Engineer: The target is the RNA-binding protein KhpA from Bacillaceae: MLKELVVTIARSLVDHPDDVDVQEEEVDGMTVFTLSVHEEDIGKVIGKSGRVANAIRNVLTAANRNQGKVRLNIAD

The starting binder is an antibody Fv: VH: EVQLVESGGGLVQPGGSLRLSCAASGFDINKSRINWVRQAPGKGLEWVSWIYAETDLIYYADSVKGRFTISRDNAKNSLSLQMNSLRDEDTAVYYCARLRGRKGSGLLDVWGQGTTVTVSS VL: DIQMTQSPSSVSASVGDRVTITCRASQGIIKWLAWYQQKPGKAPKFLIYAASNLGSGVPSRFSGSGSGTDFTLTISSLQPEDFATYYCLQTFDETFTFGGGTKVEIK

In silico complex, binder last:
């Protein structure tokens, strides 16, 4: 499942894996994942100029190729 | 104890430039999503930009893209908004505000007092 | 960009009245909508986040509801200090959008 993929990736990137939370919701035929992490870890999942977040988005898009649109929001 | 303070507002001619500052106390400005929001006289609120400075992730409203640039001043726990090619419609009170929220929700919980920019010939 | 249509643009009301303000998003935004109050000459103050969650220290007469595209702010019994302008804000996208505002005036 894509939700578990986001959790697995995020837990590997952060210093506080037990604070990782991912919520899945549907909006107008789009699946939206909202990733929450410890406040000290937000920079680790975003990365410089958003590079890490965009890499996660690219993996999700590739894994979901036949299933509609997917979006990743990173919560503060 | 947690505060944001804007400065640098003033009178400038169309086509001119002005640099605003947003200084934080009581928290690390680089570890929060800091927004610029403006309000023209007698008008509603307009979102301008935000930065998450730790990672240099920046977004701008279309109305200011290419003319405004956010940068950080790590030595002063502050951010700057460089405004170039100013137009009459940029006349406003400019606020900086901190976005806080968990689980994908957010609210602008700390606001500065605002600094006034007047673009007039 | 996500457009936020806020209505009414103004309302005249008396102390004790129930006031209802709406925001409509041009697309679904789940519940990523917040409400703010602004008095003349002052910075805005937060009221509601995630559509329905009351901010700390905000009186219980304020409530928010809605999800998707249609959202409502309700003041159950208007008080003198509630005469102000109210704004919704969507934070679903990376670029944020305020509603046009609703001015609540003394009748």
């Amino acid at each position: 499942m894509l939700k578990e993929l986001v959790v697995t990736i995020a837990r590997s990137l952060v210093d506080h894996p037990d604070d990782v939370d991912v919520q899945e919701e549907e909006v107008d035929g789009m699946t939206v994942f909202t990733l929450s992490v410890h406040e000290e870890d937000i920079g680790k999942v975003i990365g410089k100029s958003g590079r890490v977040a965009n890499a996660i988005r690219n993996v999700l898009t590739a894994a979901n190729r036949n299933q509609g649109k997917v979006r990743l929001n990173i919560a503060d | 104890e947690v505060q944001l303070v804007e400065s640098g507002g003033g009178l400038v001619q169309p086509g001119g430039s002005l640099r605003l500052s947003c200084a934080a106390s009581g928290f690390d400005i680089n570890k929060s999503r800091i927004n610029w929001v403006r309000q023209a006289p007698g008008k509603g609120l307009e979102w301008v930009s935000w930065i998450y400075a730790e990672t240099d992730l920046i977004y701008y409203a279309d109305s200011v893209k290419g003319r405004f640039t956010i940068s950080r001043d790590n030595a002063k726990n502050s951010l700057s908004l460089q405004m170039n090619s100013l137009r009459d419609e940029d006349t406003a009170v400019y606020y900086c505000a901190r976005l806080r929220g968990r689980k994908g929700s957010g609210l602008l919980d700390v606001w500065g007092q605002g600094t006034t920019v007047t673009v007039s010939s | 960009d996500i457009q936020m249509t806020q209505s009414p643009s103004s309302v005249s009301a008396s102390v004790g009245d129930r006031v209802t303000i709406t925001c409509r998003a041009s697309q679904g935004i789940i519940k990523w909508l917040a409400w703010y109050q602004q008095k003349p000459g002052k910075a805005p103050k937060f009221l509601i986040y995630a559509a329905s969650n009351l901010g700390s220290g905000v009186p219980s007469r304020f409530s928010g509801s809605g999800s998707g595209t249609d959202f409502t702010l309700t003041i159950s019994s208007l008080q003198p200090e509630d005469f102000a302008t109210y704004y919704c804000l969507q934070t679903f996208d990376e670029t944020f959008t305020f509603g046009g505002g609703t001015k609540v005036e003394i009748k």

Where does it sit?

Analyst: In the model, VH CDR-H2 covers target helix residues I42, G43 and I46, while VH R33 reaches target I74 and D76. VL lies against the target's strands around V27, V32 and R71. Numbering runs sequentially along each chain, without an antibody scheme. Every structure and effect on binding here is computed rather than measured.

Engineer: The first trial pairs VH R33E with VH R102K. VH R33 forms a salt bridge with target D76 and hydrogen-bonds to the backbone of target I74; VH R102 has no steady contact. What happens?

Analyst: Predicted affinity is far lower, and no reliable pose emerges. Glutamate plausibly repels target D76, though the swaps are not separated. The start remains the reference, the best design so far, on which each trial builds.

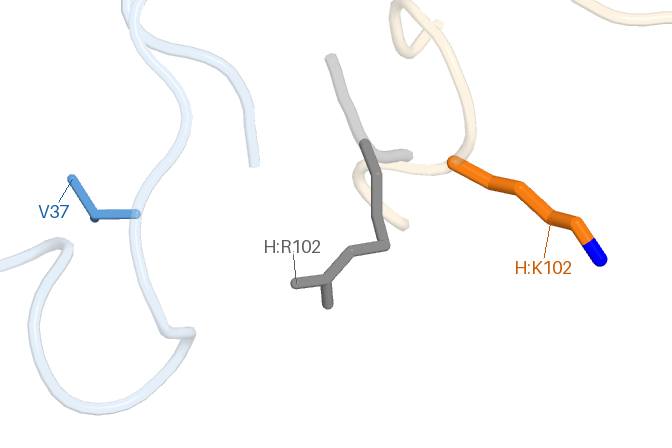
VH R102K is overlaid on the earlier pose near target V37, with the old side chain gray, the new one orange and the target blue. Each close-up shows one of several predicted models, with close polar atoms joined by dashes; the text follows the consensus of the predictions, so the two can differ.

Engineer: What about VH R33W, Y52R and L99I? Besides that same arginine, these replace VH Y52, which rests against target I42 and I46, and VH L99, which grazes target D76.

Analyst: The set is predicted to be severely damaging, and the binder cannot be placed with confidence. Losing both a salt bridge and aromatic packing could explain it.

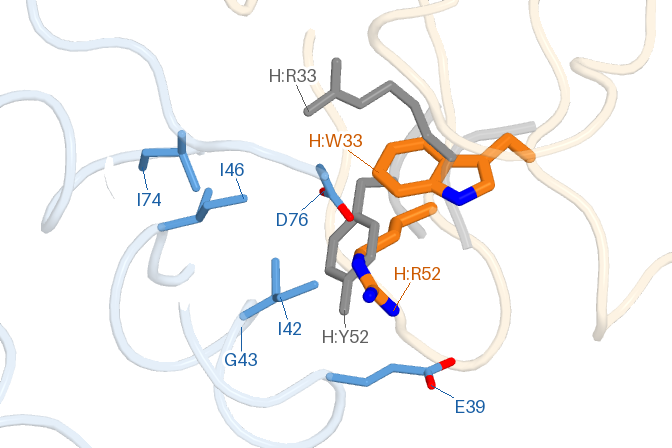
VH Y52R and R33W are shown with target I42, I46, I74 and D76.

Engineer: And VH K31S, Y52N and L99R? VH K31 has no stable contact; the other two meet the target's isoleucines and D76 as before.

Analyst: The calculation disfavors them. With no dependable pose, I can only suggest that small, polar asparagine covers the isoleucines poorly.

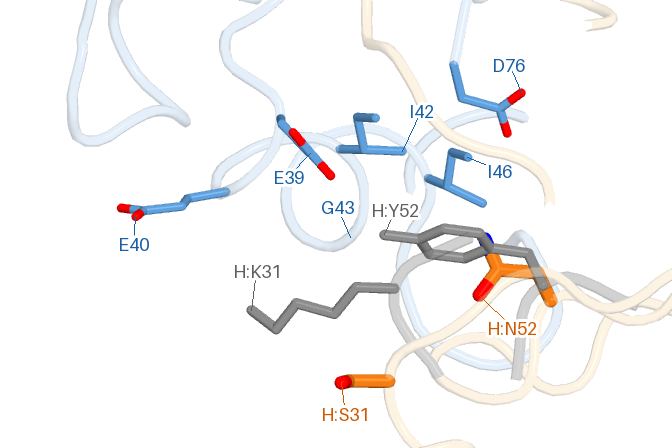
VH Y52N and K31S appear with target E39, E40, I42 and I46.

Engineer: Next come VH K103R and G104F. The lysine lightly touches target D21, S36 and A75, and the glycine brushes target T34, S36 and A75.

Analyst: The pair is predicted to be tolerated, with about the same affinity, so the reference stays. VH R103 makes a salt bridge and a backbone hydrogen bond with target D76, which VH R102 also touches. VH F104 lies against target T34, N73 and A75. These added contacts do not explain the flat result.

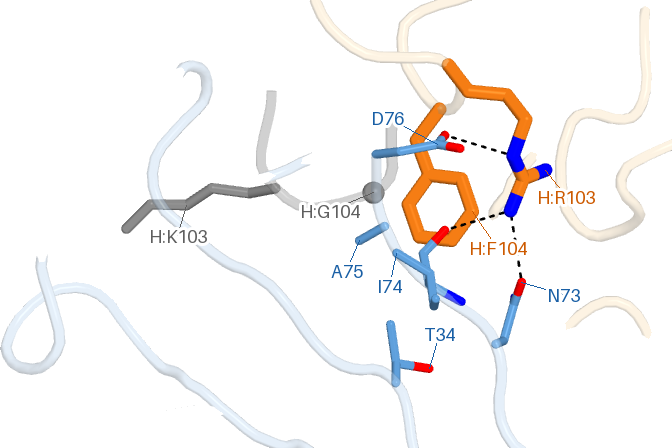
VH K103R and G104F are shown with target T34, N73, A75 and D76, with the old binder overlaid on the new pose.

Engineer: What if that lightly touching glycine alone changes, as VH G104R?

Analyst: That is predicted to weaken binding greatly. No trustworthy pose is available to show why, and the swap is dropped.

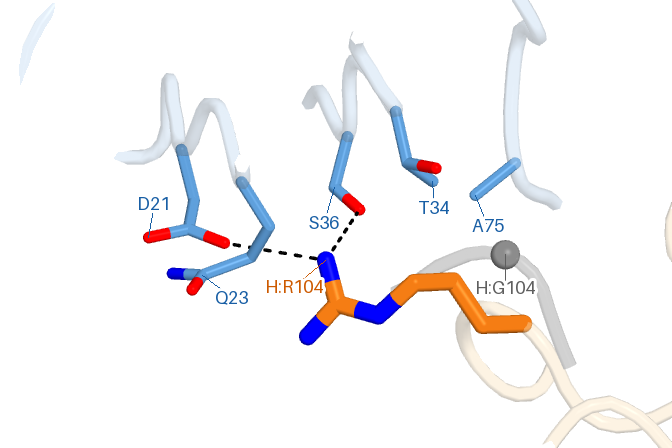
VH G104R appears with target D21, Q23, T34, S36 and A75.

Engineer: How does VH L57Y fare? The leucine sits against target I46.

Analyst: It is predicted to strengthen binding and enters the reference. Tyrosine keeps target I46, reaches target G50 and hydrogen-bonds to target R57; VL F92 also gains target M30. The ring probably extends the nonpolar cover while its hydroxyl finds a polar partner.

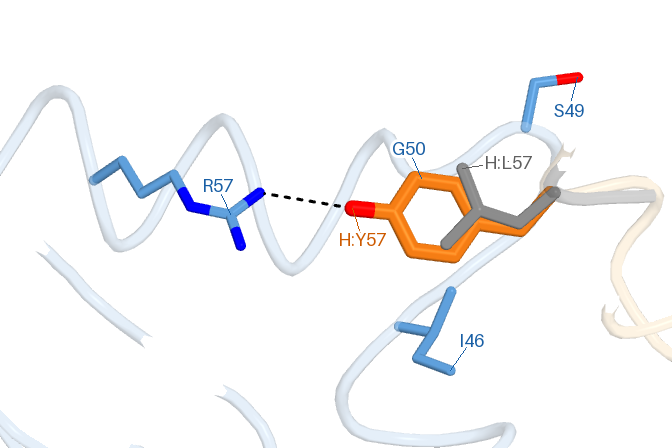
VH L57Y is shown with target I46, S49, G50 and R57.

Engineer: Now take VH A53G, T55V and L99Y. The alanine has no steady contact, and the leucine grazes target D76. The threonine lies on target G43, I46 and G47, with a backbone hydrogen bond to target S49.

Analyst: Predicted affinity is higher, and all three carry forward. VH V55 keeps the threonine's contacts, VH Y99 leans on target D76, and VH G53 still has no steady partner. Elsewhere, VL W32 loses target T34, and VH R72 sits near the like-charged target K48. Valine may suit the nonpolar patch better, or tyrosine may fill a gap, but neither is isolated.

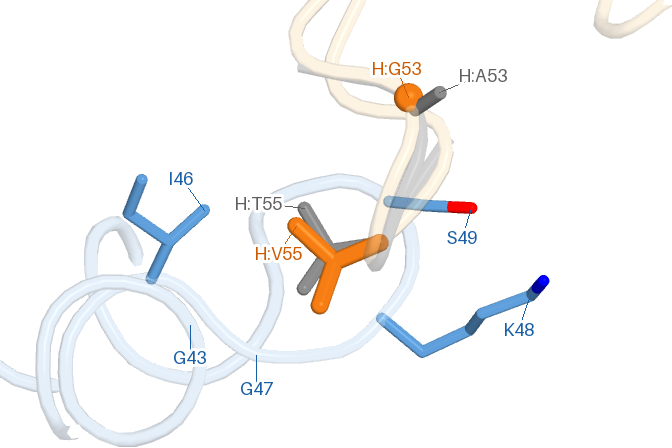
VH T55V and A53G appear with target G43, I46, G47, K48 and S49.

Engineer: VH G101 shares a backbone hydrogen bond with target D76. What does VH G101A do?

Analyst: It is predicted to be damaging and is not kept. Alanine touches target A75 and D76, but the hydrogen bond disappears. A methyl group may be too little to repay that loss.

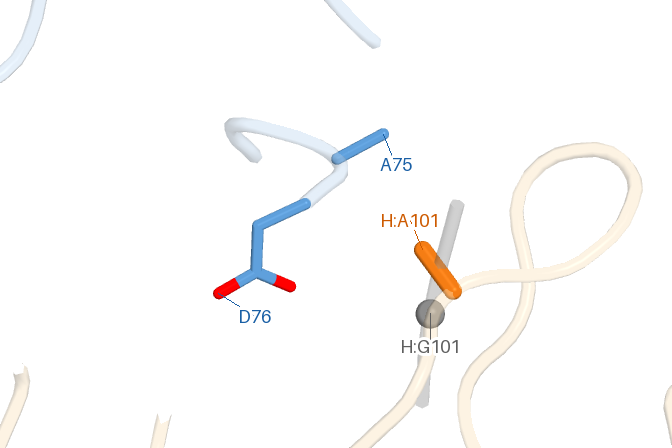
VH G101A is shown beside target A75 and D76.

Engineer: What about VH G104R on the current reference, where the glycine has no steady contact?

Analyst: Here the calculation favors it, and it joins the reference. The arginine forms a salt bridge with target E39. Since the same swap is strongly disfavored in the starting design, its value appears to depend on the intervening changes, perhaps through how CDR-H3 sits.

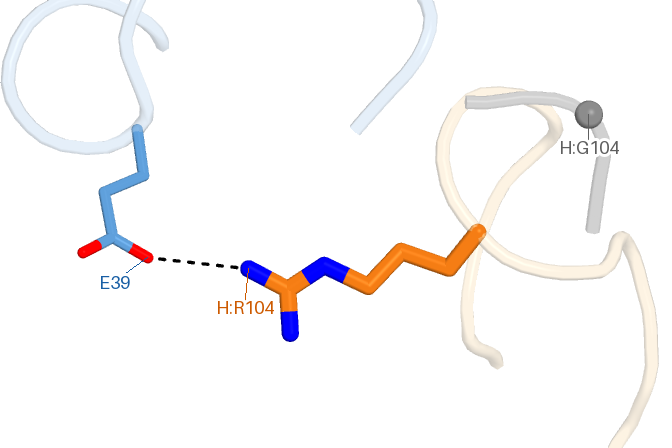
VH G104R appears with target E39, with the old binder overlaid on the new pose.

Engineer: And VH Y52R by itself? The tyrosine still covers target I42 and I46.

Analyst: Predicted affinity is much lower, with no reliable placement, so tyrosine stays. This time the position is isolated: a charged, flexible side chain is probably a poor substitute for a ring on two isoleucines.

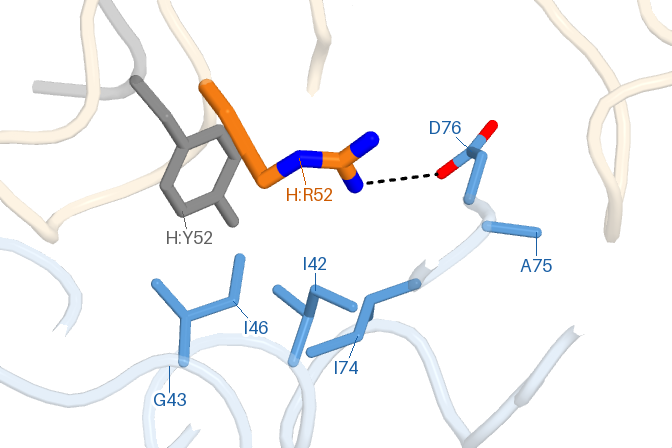
VH Y52R is shown with target I42, G43, I46 and D76.

Engineer: The next trial combines VH G101F and VL I30L. The glycine has its backbone bond to target D76, and the isoleucine contacts target E25 and V27.

Analyst: Together they are predicted to be advantageous, and both are kept. VH F101 trades the bond for packing against target T34 and A75, while VL L30 adds target V32. VH R104 now touches and hydrogen-bonds to target Q23 and forms a salt bridge with target E25, though VL D93 loses its bridge to target R71. A ring may bury enough surface to repay the lost bond where alanine cannot, but the credit could lie with either swap.

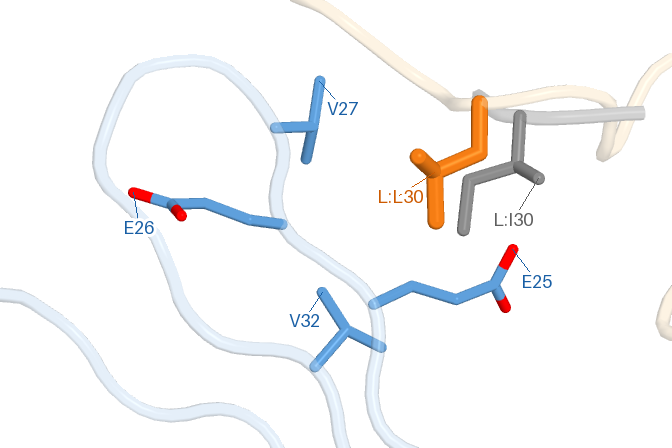
VL I30L appears with target E25, E26, V27 and V32.

Engineer: Consider VH R33G, Y52T and V55T. The arginine pairs with target D76, the tyrosine covers target I42 and I46, and the valine meets target G43, I46, G47 and S49.

Analyst: The calculation strongly disfavors this set and leaves the pose uncertain. Threonine at VH 55 is compatible with the starting pose, so shrinking the other two side chains is the likelier cause.

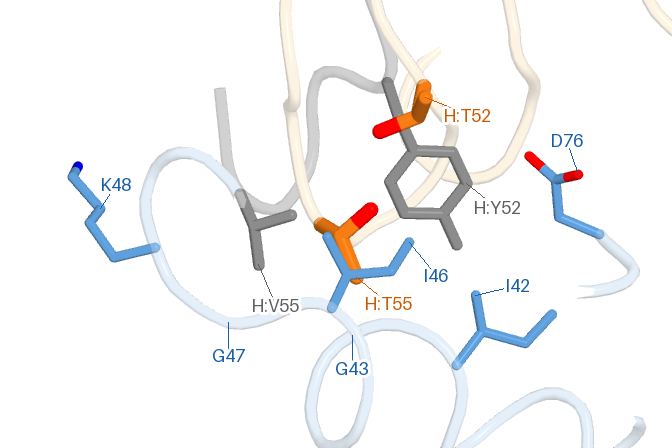
VH V55T and Y52T are overlaid on the earlier pose with target I42, G43, I46 and G47.

Engineer: What of VL F92D and E94D? The phenylalanine nestles among target V27, M30, V32 and R71; the glutamate forms salt bridges with target R57 and R71.

Analyst: They are predicted to weaken binding sharply. VL D92 gains a salt bridge and a backbone hydrogen bond with target R71, but VL D94 has no steady partner, and VL L30 loses target E25 and V32. Some added VH packing does not compensate. Aspartate likely leaves the hydrophobic patch uncovered at VL 92 and falls short of the arginines at VL 94.

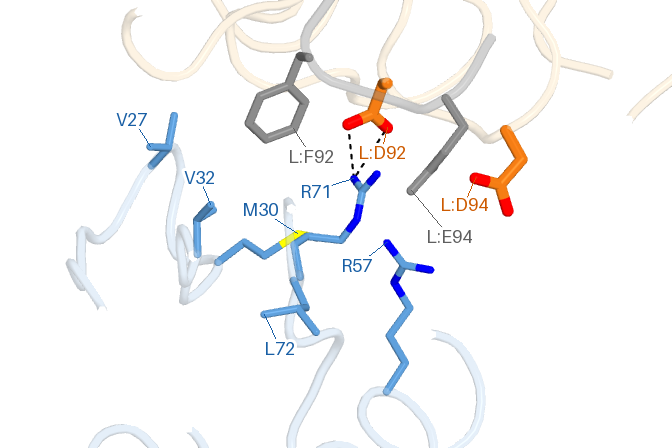
VL F92D and E94D are shown with target V27, M30, V32, R57 and R71.

Engineer: How about VH Y57F with VL T95P? The tyrosine touches target I46 and G50 and hydrogen-bonds to target R57; the threonine has no lasting contact.

Analyst: Predicted affinity is lower, so the reference holds. VH F57 lies on target I46, S49 and G50 without the hydrogen bond, and VL P95 has no steady partner. VL E94 also loses target R57, although VL F92 and D93 gain interactions with target R71. The missing hydroxyl may matter, but proline could also reshape CDR-L3.

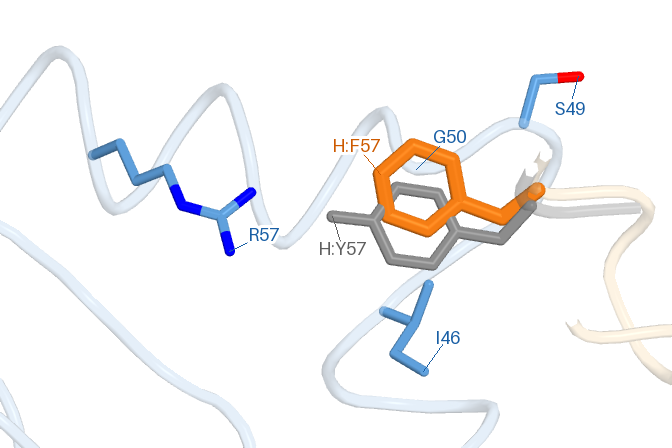
VH Y57F appears with target I46, S49, G50 and R57.

Engineer: And VH Y57L, Y99L and F101Y? VH Y57 has those same contacts, VH Y99 rests on target D76, and VH F101 on target T34 and A75.

Analyst: The combination is predicted to be highly damaging. VH L57 keeps only target I46, VH L99 loses steady contact, and VH Y101 shifts to target A75 and D76. VH R33 exchanges its salt bridge for a hydrogen bond to the backbone of target I74. VH R104 loses its hydrogen bond to target Q23, while it and VL W32 gain target T34. Undoing VH L57Y, favorable alone, probably contributes.

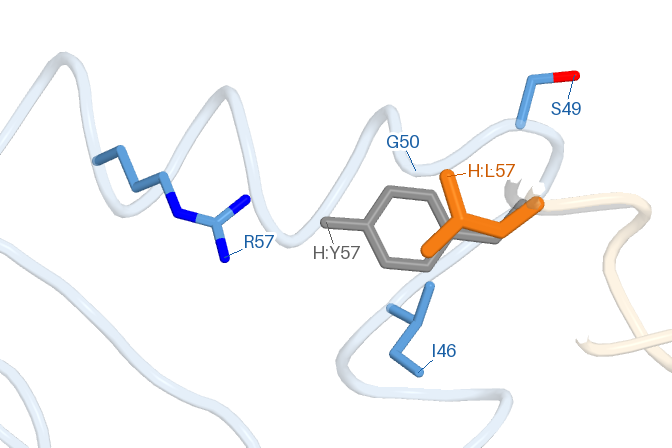
VH Y57L is shown with target I46, S49, G50 and R57.

Engineer: Which design comes out best overall?

Analyst: The reference carrying VH A53G, T55V, L57Y, L99Y, G101F and G104R, plus VL I30L. Its predicted affinity is far higher than the start's, and its interface is modelled with confidence: VH: EVQLVESGGGLVQPGGSLRLSCAASGFDINKSRINWVRQAPGKGLEWVSWIYGEVDYIYYADSVKGRFTISRDNAKNSLSLQMNSLRDEDTAVYYCARYRFRKRSGLLDVWGQGTTVTVSS VL: DIQMTQSPSSVSASVGDRVTITCRASQGILKWLAWYQQKPGKAPKFLIYAASNLGSGVPSRFSGSGSGTDFTLTISSLQPEDFATYYCLQTFDETFTFGGGTKVEIK

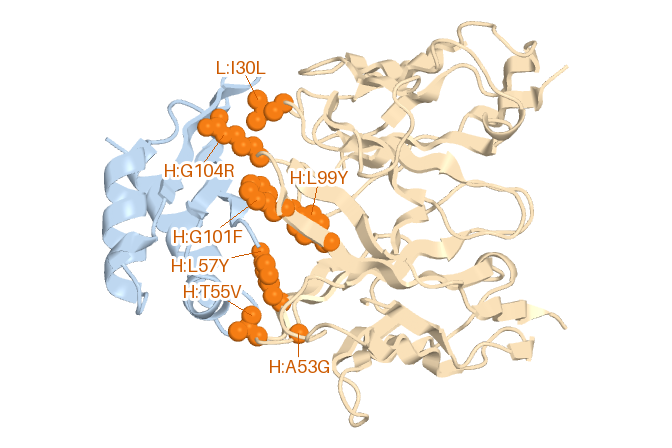
The final complex shows the target in pale blue and the binder in pale orange, with side chains that differ from the start as orange spheres.

Engineer: So what does this target want from a binder?

Analyst: The predictions favor nonpolar cover around target I42 and I46. The clearest evidence is for tyrosines at VH 52 and 57, the latter also reaching target R57; valine at VH 55 sits alongside. On the target's V27, M30 and V32 patch, they favor hydrophobic VL L30 and F92. Aromatic VH Y99 and F101 cover target D76, T34 and A75, though their support comes from combined swaps.

Around this packing, the favored design matches charges: VH R33 with target D76, VL E94 with target R57 and R71, and VH R104 with target E25. That last arginine is favored only after other VH changes. The predictions argue against arginine at VH 52, alanine at VH 101, and combinations that remove VH R33 or put aspartates at VL 92 and 94.